Substitutions in a minibinder against a Neisseria phage associated protein

The surface covered by the binder on this Neisseria phage associated protein consists mostly of strands, including the one at the N-terminus, together with neighbouring loops. It mixes hydrophobic side chains with exposed backbone groups and some charged residues. The binder is a 64-residue minibinder with three helices. All structures were predicted, and every outcome was computed from their interfaces rather than measured.

Target sequence: MKMIARVTGMKRSKGITEKGQSYDSTKLFIEIQFPESQDMCGFATQEFTYGTYENYEKLLASGVKMPFKAEIDFDFVTTGKVVKQIVTNVVPVFEKPKNS

Starting binder sequence: DFFDMIDDMDADQLRQLREILRFLLYFFERNARRGGENARFYRREYEETLRILRRVERMLRAMS

The two are predicted to dock like this:
Amino acid sequence: MKMIARVTGMKRSKGITEKGQSYDSTKLFIEIQFPESQDMCGFATQEFTYGTYENYEKLLASGVKMPFKAEIDFDFVTTGKVVKQIVTNVVPVFEKPKNS
Amino acid sequence: DFFDMIDDMDADQLRQLREILRFLLYFFERNARRGGENARFYRREYEETLRILRRVERMLRAMS
Repeated sequence: MKMIARVTGMKRSKGITEKGQSYDSTKLFIEIQFPESQDMCGFATQEFTYGTYENYEKLLASGVKMPFKAEIDFDFVTTGKVVKQIVTNVVPVFEKPKNS
Repeated sequence: DFFDMIDDMDADQLRQLREILRFLLYFFERNARRGGENARFYRREYEETLRILRRVERMLRAMS
């Protein structure tokens, strides 16, 4: 699944819990449009896992600034009984400046 | 493989996936209808998502 969407923020975390479980992730915050209905409209920012801690610096090194537009690849994973989407690839879209 | 993962899902997982797919279909259809430079891109995503949703719905019917 692919979409073109605006990334509004990101964070990274890496470490080991007190019980010895390791964690190593980047999280993206992506603006998602609500379905139009009588009960909802507009956009909400949703959190998605995007690989490991290293992806944070790779995105910064590519020259992005928050917020930025990107082509985003999603995939589905299961975590226990929960089905959720993760991000598997991010390709920033750099728009040309306009003098208008 | 994505379809291998779907085939191993239980009914509750399939219902969760169905809701996500329905949301994606709405999003892709709306963006395809807007036209412009991305219309073909979103039409392809719509068609692929619809194929997946049809599979999920068949599996749910077989489980009920």

In the starting model, the binder's first helix and the early part of its second lay against target Phe76 and Val83. The rest of the second helix ran across target Met1, Met3 and the stretch from Ile32 to Glu36, while the third helix followed the target's N-terminal strand. Each candidate made one substitution in the binder and was compared with the best design so far.

The first candidate changed Leu17 to Met in the second helix, and predicted affinity was higher. Both side chains rested against target Phe76, so the contacts alone did not explain the gain. Methionine is unbranched and flexible, and may have settled more easily against the ring in this version of the binder. Met17 was carried forward.

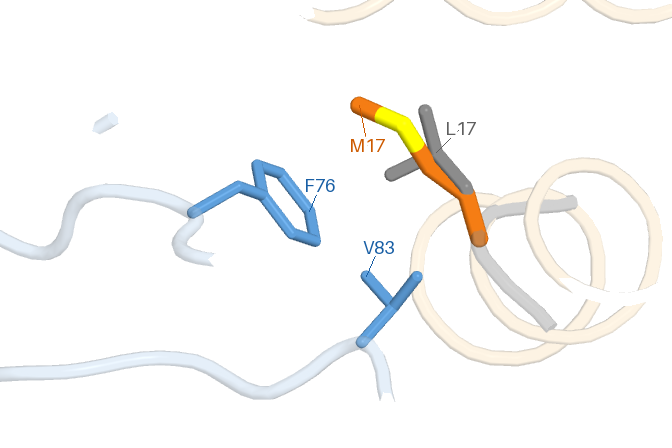
Leu17 to Met near target Phe76 and Val83, with the old side chain in gray, the new one in orange and target residues in blue. These views use one predicted model apiece and draw its polar contacts as dashes; a bond that most other predictions lack is treated as absent in the text.

Changing Gln13 to His, early in the second helix, lowered predicted affinity. Glutamine had formed a hydrogen bond to the backbone of target Gly80 and leaned on target Lys81 and Val83. Histidine preserved these interactions and also reached target Thr78, while binder Phe2 picked up target Met1. The added contacts did not account for the decline, although a rigid ring may fit this loop less comfortably than a flexible amide. Gln13 was retained.

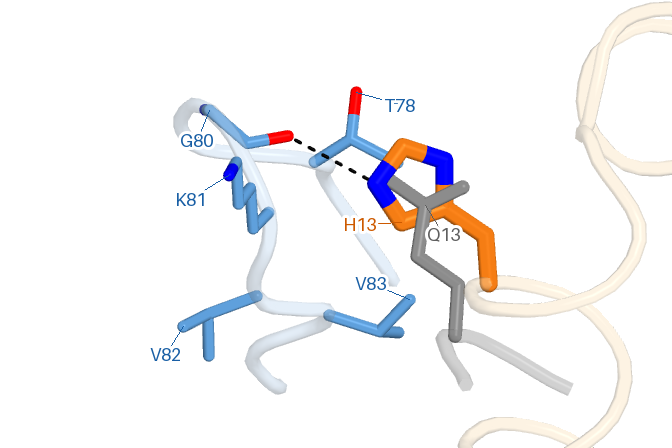
Gln13 to His, with target Thr78, Gly80, Lys81, Val82 and Val83.

With Glu45 to Thr in the third helix, predicted affinity was far lower. Glutamate had lain along target Met1 and Lys2 and hydrogen-bonded to the backbone of Lys2, whereas the threonine variant could not be placed reliably on the target. Threonine is probably too short to reach that backbone, and its branching near the main chain is also unfavourable in a helix. Glu45 stayed.

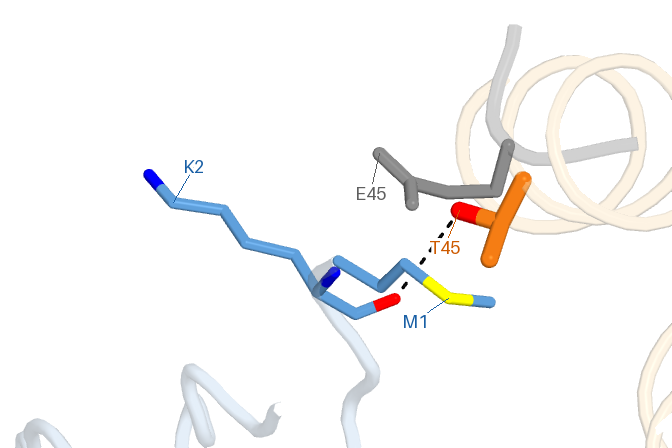
Glu45 to Thr beside target Met1 and Lys2.

Met9 to Arg, in the loop between the first two helices, gave lower predicted affinity. Methionine had covered target Val83, but arginine only grazed target Thr78. Binder Met17 gained a contact with Val83, while binder Gln13 lost target Lys81 and binder Glu45 lost target Met1. A charged side chain was presumably a poor substitute for a nonpolar one beside the valine, and Met9 was kept.

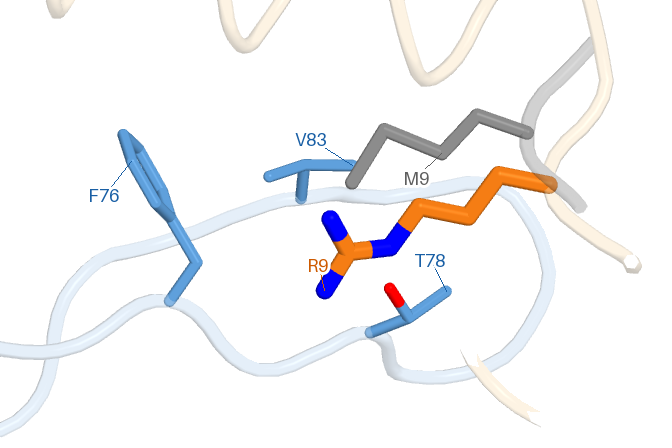
Met9 to Arg, with target Phe76, Thr78 and Val83.

The next candidate changed Phe41 to Leu in the third helix and had higher predicted affinity. The phenyl ring had touched target Lys2, Met3, Ile4 and Glu71, of which leucine kept only Lys2 and Ile4. A smaller footprint does not by itself explain a gain. Leucine may have fitted the strand with less crowding, or benefited from no longer holding a nonpolar ring next to the acidic Glu71. It joined Met17 in the best design so far.

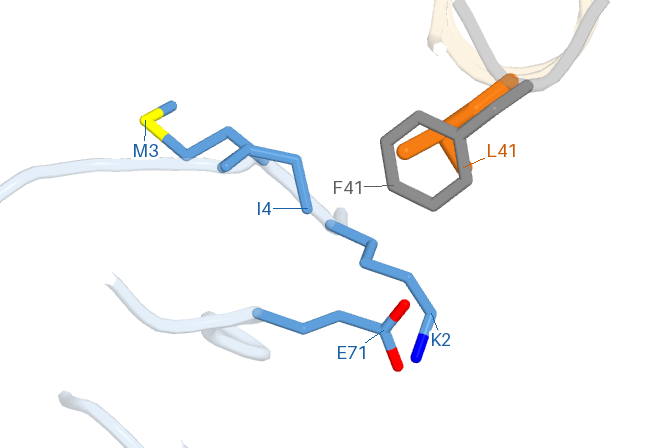
Phe41 to Leu against target Lys2, Met3, Ile4 and Glu71.

For Arg30 to Lys, late in the second helix, predicted affinity was about the same. Each residue lay against target Glu36 and formed a salt bridge with it, suggesting that either long, positively charged side chain could serve. Arg30 remained in place.

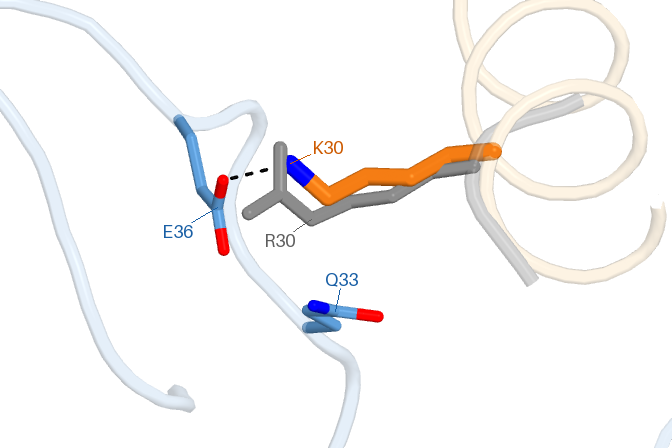
Arg30 to Lys near target Gln33 and Glu36.

Phe2 to Ile, at the start of the first helix, raised predicted affinity. Target Phe76 was the partner both before and after, which left the cause uncertain. A compact aliphatic side chain may have nestled against the target's ring more readily than another aromatic ring did. Ile2 was adopted alongside Met17 and Leu41.

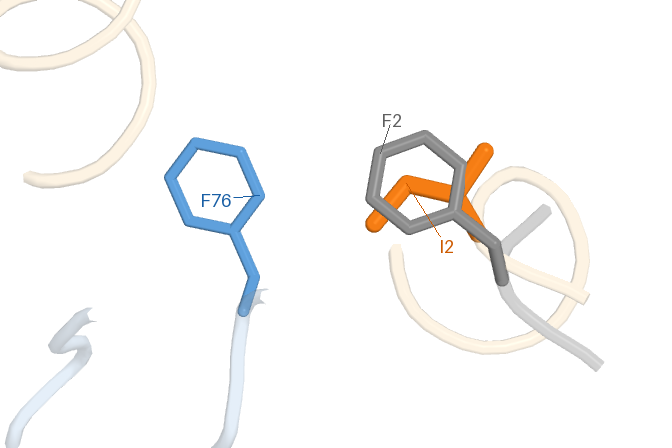
Phe2 to Ile beside target Phe76.

Returning Met17 to Leu left predicted affinity essentially unchanged. Leucine maintained the contact with target Phe76 and added one with target Val83. The earlier advantage of methionine thus did not reappear once Ile2 and Leu41 were present, so it may have depended on the surrounding sequence or on variation between predictions. The best design so far kept Met17.

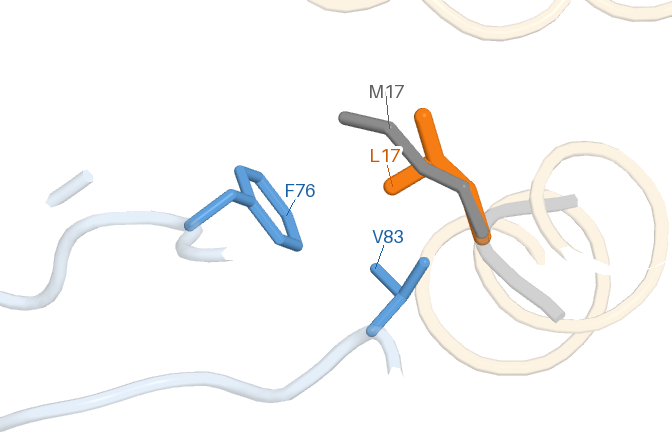
Met17 to Leu, with target Phe76 and Val83.

Predicted affinity also held steady after Phe27 to His in the second helix. Phenylalanine had spanned target Met3 and Gln33, while histidine touched only Met3. A smaller, more polar ring was apparently sufficient here, and the Gln33 contact seemed dispensable. The substitution was not carried forward.

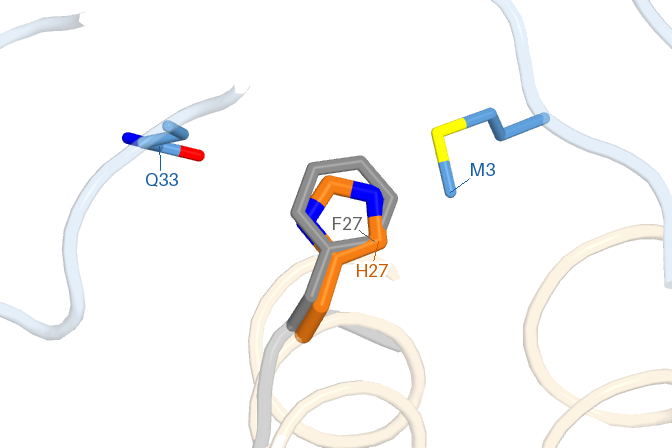
Phe27 to His next to target Met3 and Gln33.

Ile2 to Leu made no appreciable difference to predicted affinity. Leucine sat against target Phe76 as isoleucine had, and binder Met5 additionally reached target Thr78. The two isomers have similar size and hydrophobicity, and the position of the branch appeared to matter little. Ile2 was retained.

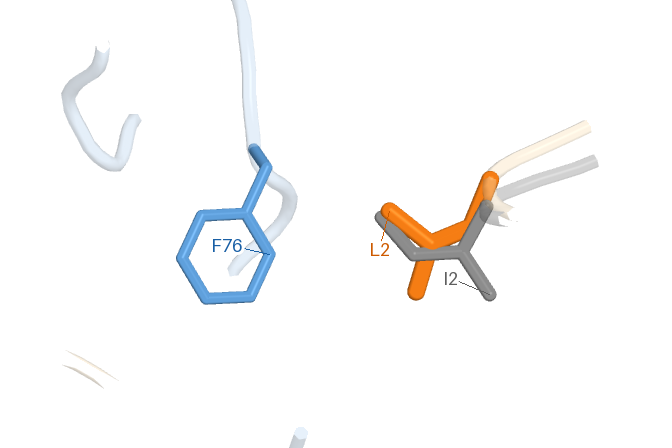
Ile2 to Leu beside target Phe76.

When Phe23 was changed to Val, midway along the second helix, predicted affinity was lower. The ring had bridged target Ile32 and Pro35, but valine merely brushed Ile32, and binder Phe28 lost its contact with target Met1. Valine probably lacked the reach and surface to cover this hydrophobic patch. Phe23 stayed.

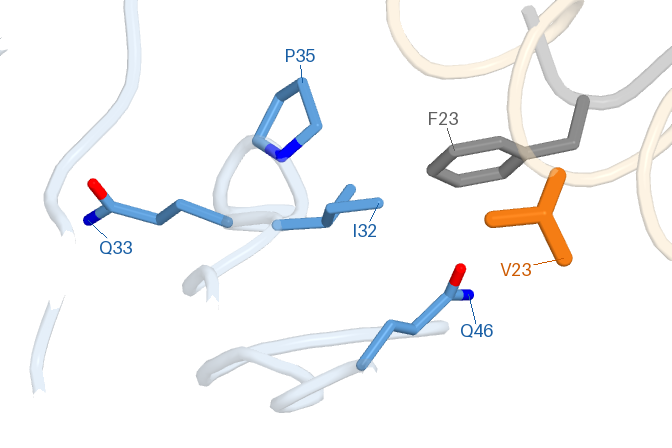
Phe23 to Val, with target Ile32, Gln33, Pro35 and Gln46.

Phe23 to Leu likewise lowered predicted affinity. Leucine kept target Ile32 and met target Phe34 and Gln46, but left Pro35. Elsewhere, binder Met5, Leu24 and Tyr26 gained target Thr78, Phe74 and Phe34, respectively, while binder Ile20 lost target Val83 and binder Phe28 lost target Met1. Both aliphatic replacements gave up Pro35, suggesting that the flat aromatic face against the proline ring was worth more than the new contacts. Phe23 was again retained.

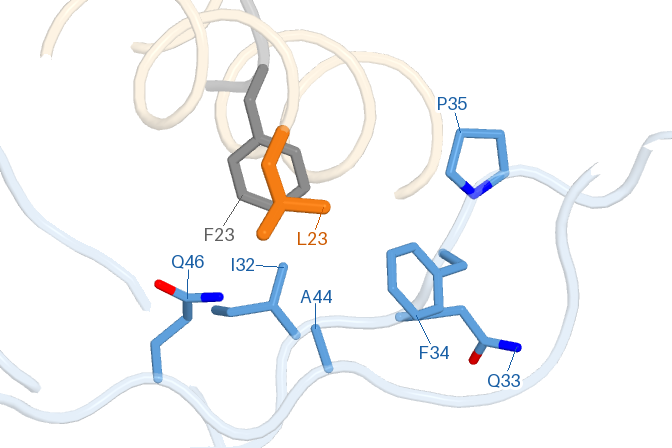
Phe23 to Leu among target Ile32, Gln33, Phe34, Pro35, Ala44 and Gln46.

A candidate with Gln13 to Gly had far lower predicted affinity. Without a side chain, the position lost its hydrogen bond to target Gly80 and made only faint contact with that residue, Lys81 and Val83. Binder Met9 also left target Val83, binder Phe28 left target Met1, and a salt bridge between binder Asp10 and target Lys81 disappeared. New contacts from binder Met5 to target Thr78 and binder Leu24 to target Phe74 did not compensate. Glycine probably both loosened the hold on the target's loop and destabilised the helix, and Gln13 was kept.

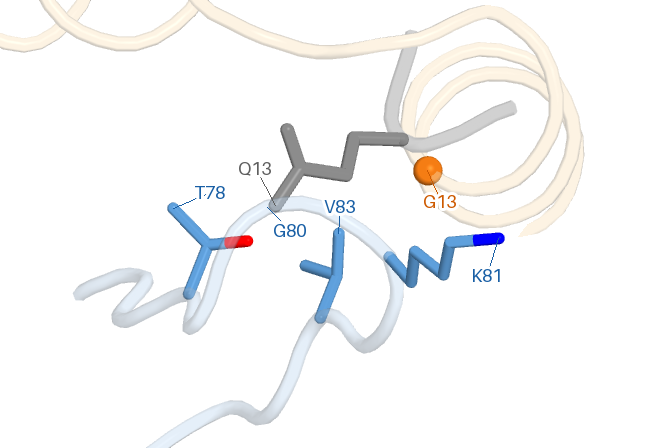
Gln13 to Gly, with target Thr78, Gly80, Lys81 and Val83.

Predicted affinity fell with Ile2 to Ser. Serine gave up target Phe76 and instead touched and hydrogen-bonded to target Asp75, while binder Phe3 gained target Met1 and binder Met5 gained target Thr78. Taken with the phenylalanine and leucine results, this suggested that a medium-sized hydrophobic group against Phe76 was more useful than a polar interaction nearby. Ile2 stayed.

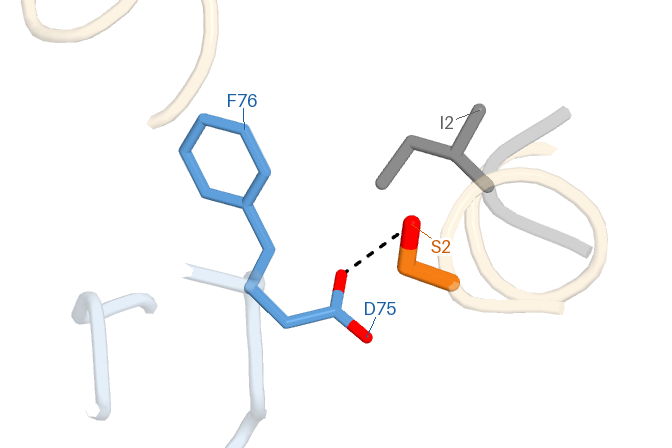
Ile2 to Ser near target Asp75 and Phe76.

Glu37 to Lys, in the loop between the second and third helices, left predicted affinity about level. Neither residue made a persistent contact with the target, which probably explains why reversing the charge mattered so little. Glu37 remained.

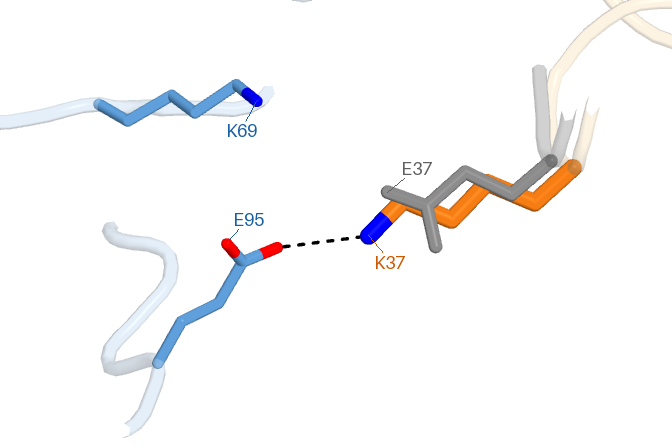
Glu37 to Lys, shown with target Lys69 and Glu95.

After Gln16 to Ser in the second helix, predicted affinity was comparable to that of the best design so far. Glutamine had rested on target Val83 and hydrogen-bonded to the backbone of both target Lys81 and Val83. Serine kept the bond to Val83 and touched both Val82 and Val83. Binder Asp12 gained target Lys81, binder Gln13 exchanged target Val83 for Thr78, and binder Leu21 lost target Phe76. A small polar residue thus seemed adequate while it still bonded to the strand, but Gln16 was not replaced.

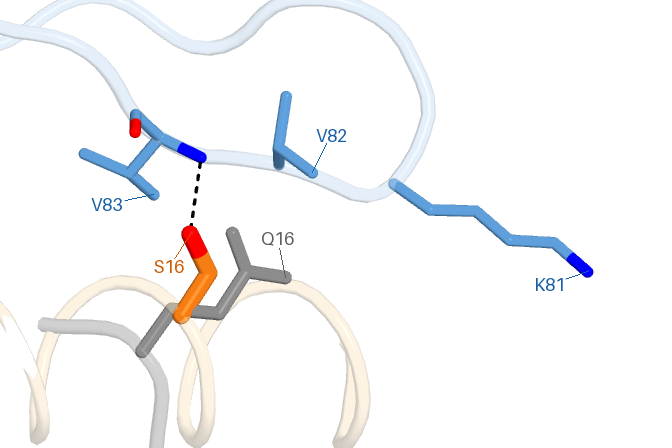
Gln16 to Ser along target Lys81, Val82 and Val83.

Leu21 to Arg, also in the second helix, resulted in far lower predicted affinity. Leucine had been part of the hydrophobic cluster around target Phe76, and with arginine the prediction yielded no dependable binding arrangement. Since the preceding candidate had tolerated losing this contact, the likelier problem was forcing a long, charged side chain into nonpolar surroundings. Leu21 was retained.

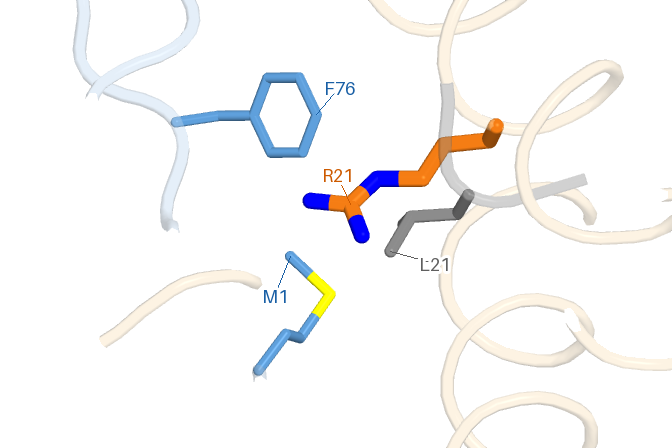
Leu21 to Arg near target Met1 and Phe76.

Changing Gln16 to Tyr lowered predicted affinity sharply. Tyrosine still touched target Val83 but made neither of glutamine's backbone hydrogen bonds. Binder Gln13 switched its hydrogen bond from target Gly80 to Lys81, and binder Ile20 lost target Val83 and Gln85, although binder Met5 gained target Thr78. The bulky ring probably displaced this part of the helix in addition to removing the polar anchor. Gln16 stayed.

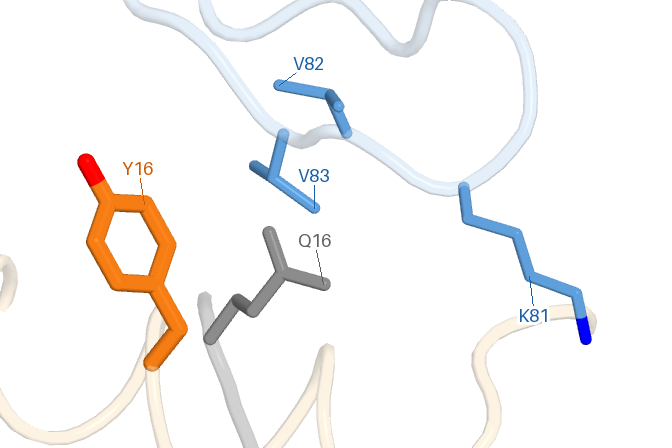
Gln16 to Tyr, with target Lys81, Val82 and Val83.

With Gln16 to Met, predicted affinity was lower. Methionine lay against target Val82 and Val83 but formed no hydrogen bond to the backbone. It is close to glutamine in size, so the missing polar group was the most likely cause. This agreed with serine being tolerated and with the bulkier tyrosine faring worse still, and Gln16 was kept.

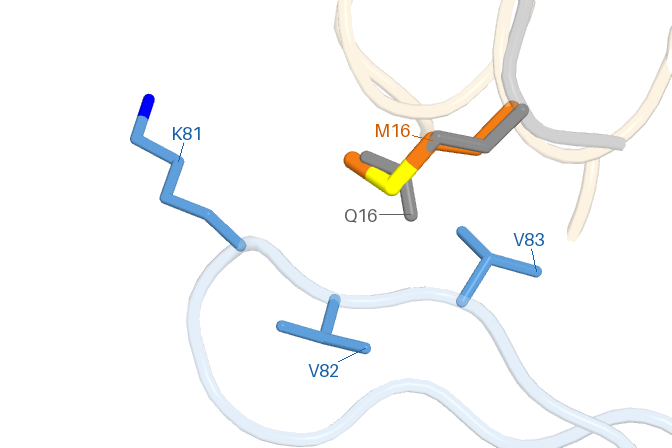
Gln16 to Met beside target Lys81, Val82 and Val83.

The best design overall combined Phe2 to Ile, Leu17 to Met and Phe41 to Leu. Its predicted affinity was far higher than that of the starting design, and its interface was modelled with confidence.

Final binder sequence: DIFDMIDDMDADQLRQMREILRFLLYFFERNARRGGENARLYRREYEETLRILRRVERMLRAMS

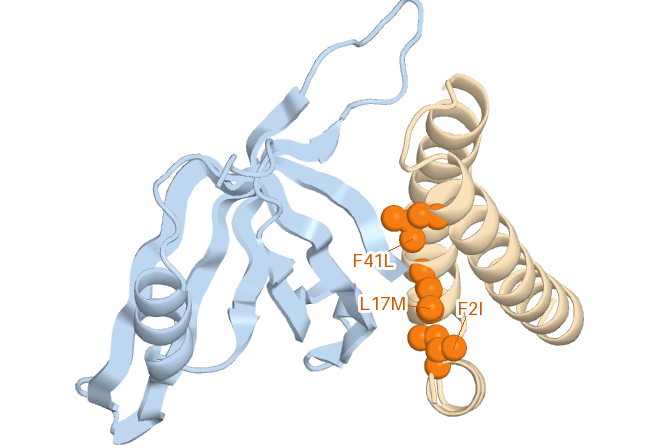
The whole final complex, with the target in pale blue, the binder in pale orange and the side chains that differ from the start as orange spheres.

The predictions favour a binder that surrounds target Phe76 and Val83 with nonpolar side chains, supplied here by positions 2, 5, 9, 17, 20 and 21. Isoleucine or leucine suited binder position 2, and methionine or leucine served at 17 in the later design. Along the target's N-terminal strand, leucine was preferred to phenylalanine at binder position 41, whereas position 23 favoured phenylalanine spanning target Ile32 and Pro35. Binder position 27 accepted phenylalanine or histidine, position 30 accepted arginine or lysine near target Glu36, and position 37 was indifferent to charge reversal.

The predictions also favour polar side chains that reach the target's exposed backbone: binder Gln13 to target Gly80, glutamine or serine at binder position 16 to target Val83, and binder Glu45 to target Lys2. They weigh against arginine at binder positions 9 and 21, serine at 2, valine or leucine at 23, glycine or histidine at 13, methionine or tyrosine at 16, and threonine at 45. Additional contacts did not reliably raise predicted affinity, and matching each side chain's size and polarity to its site appeared to matter more.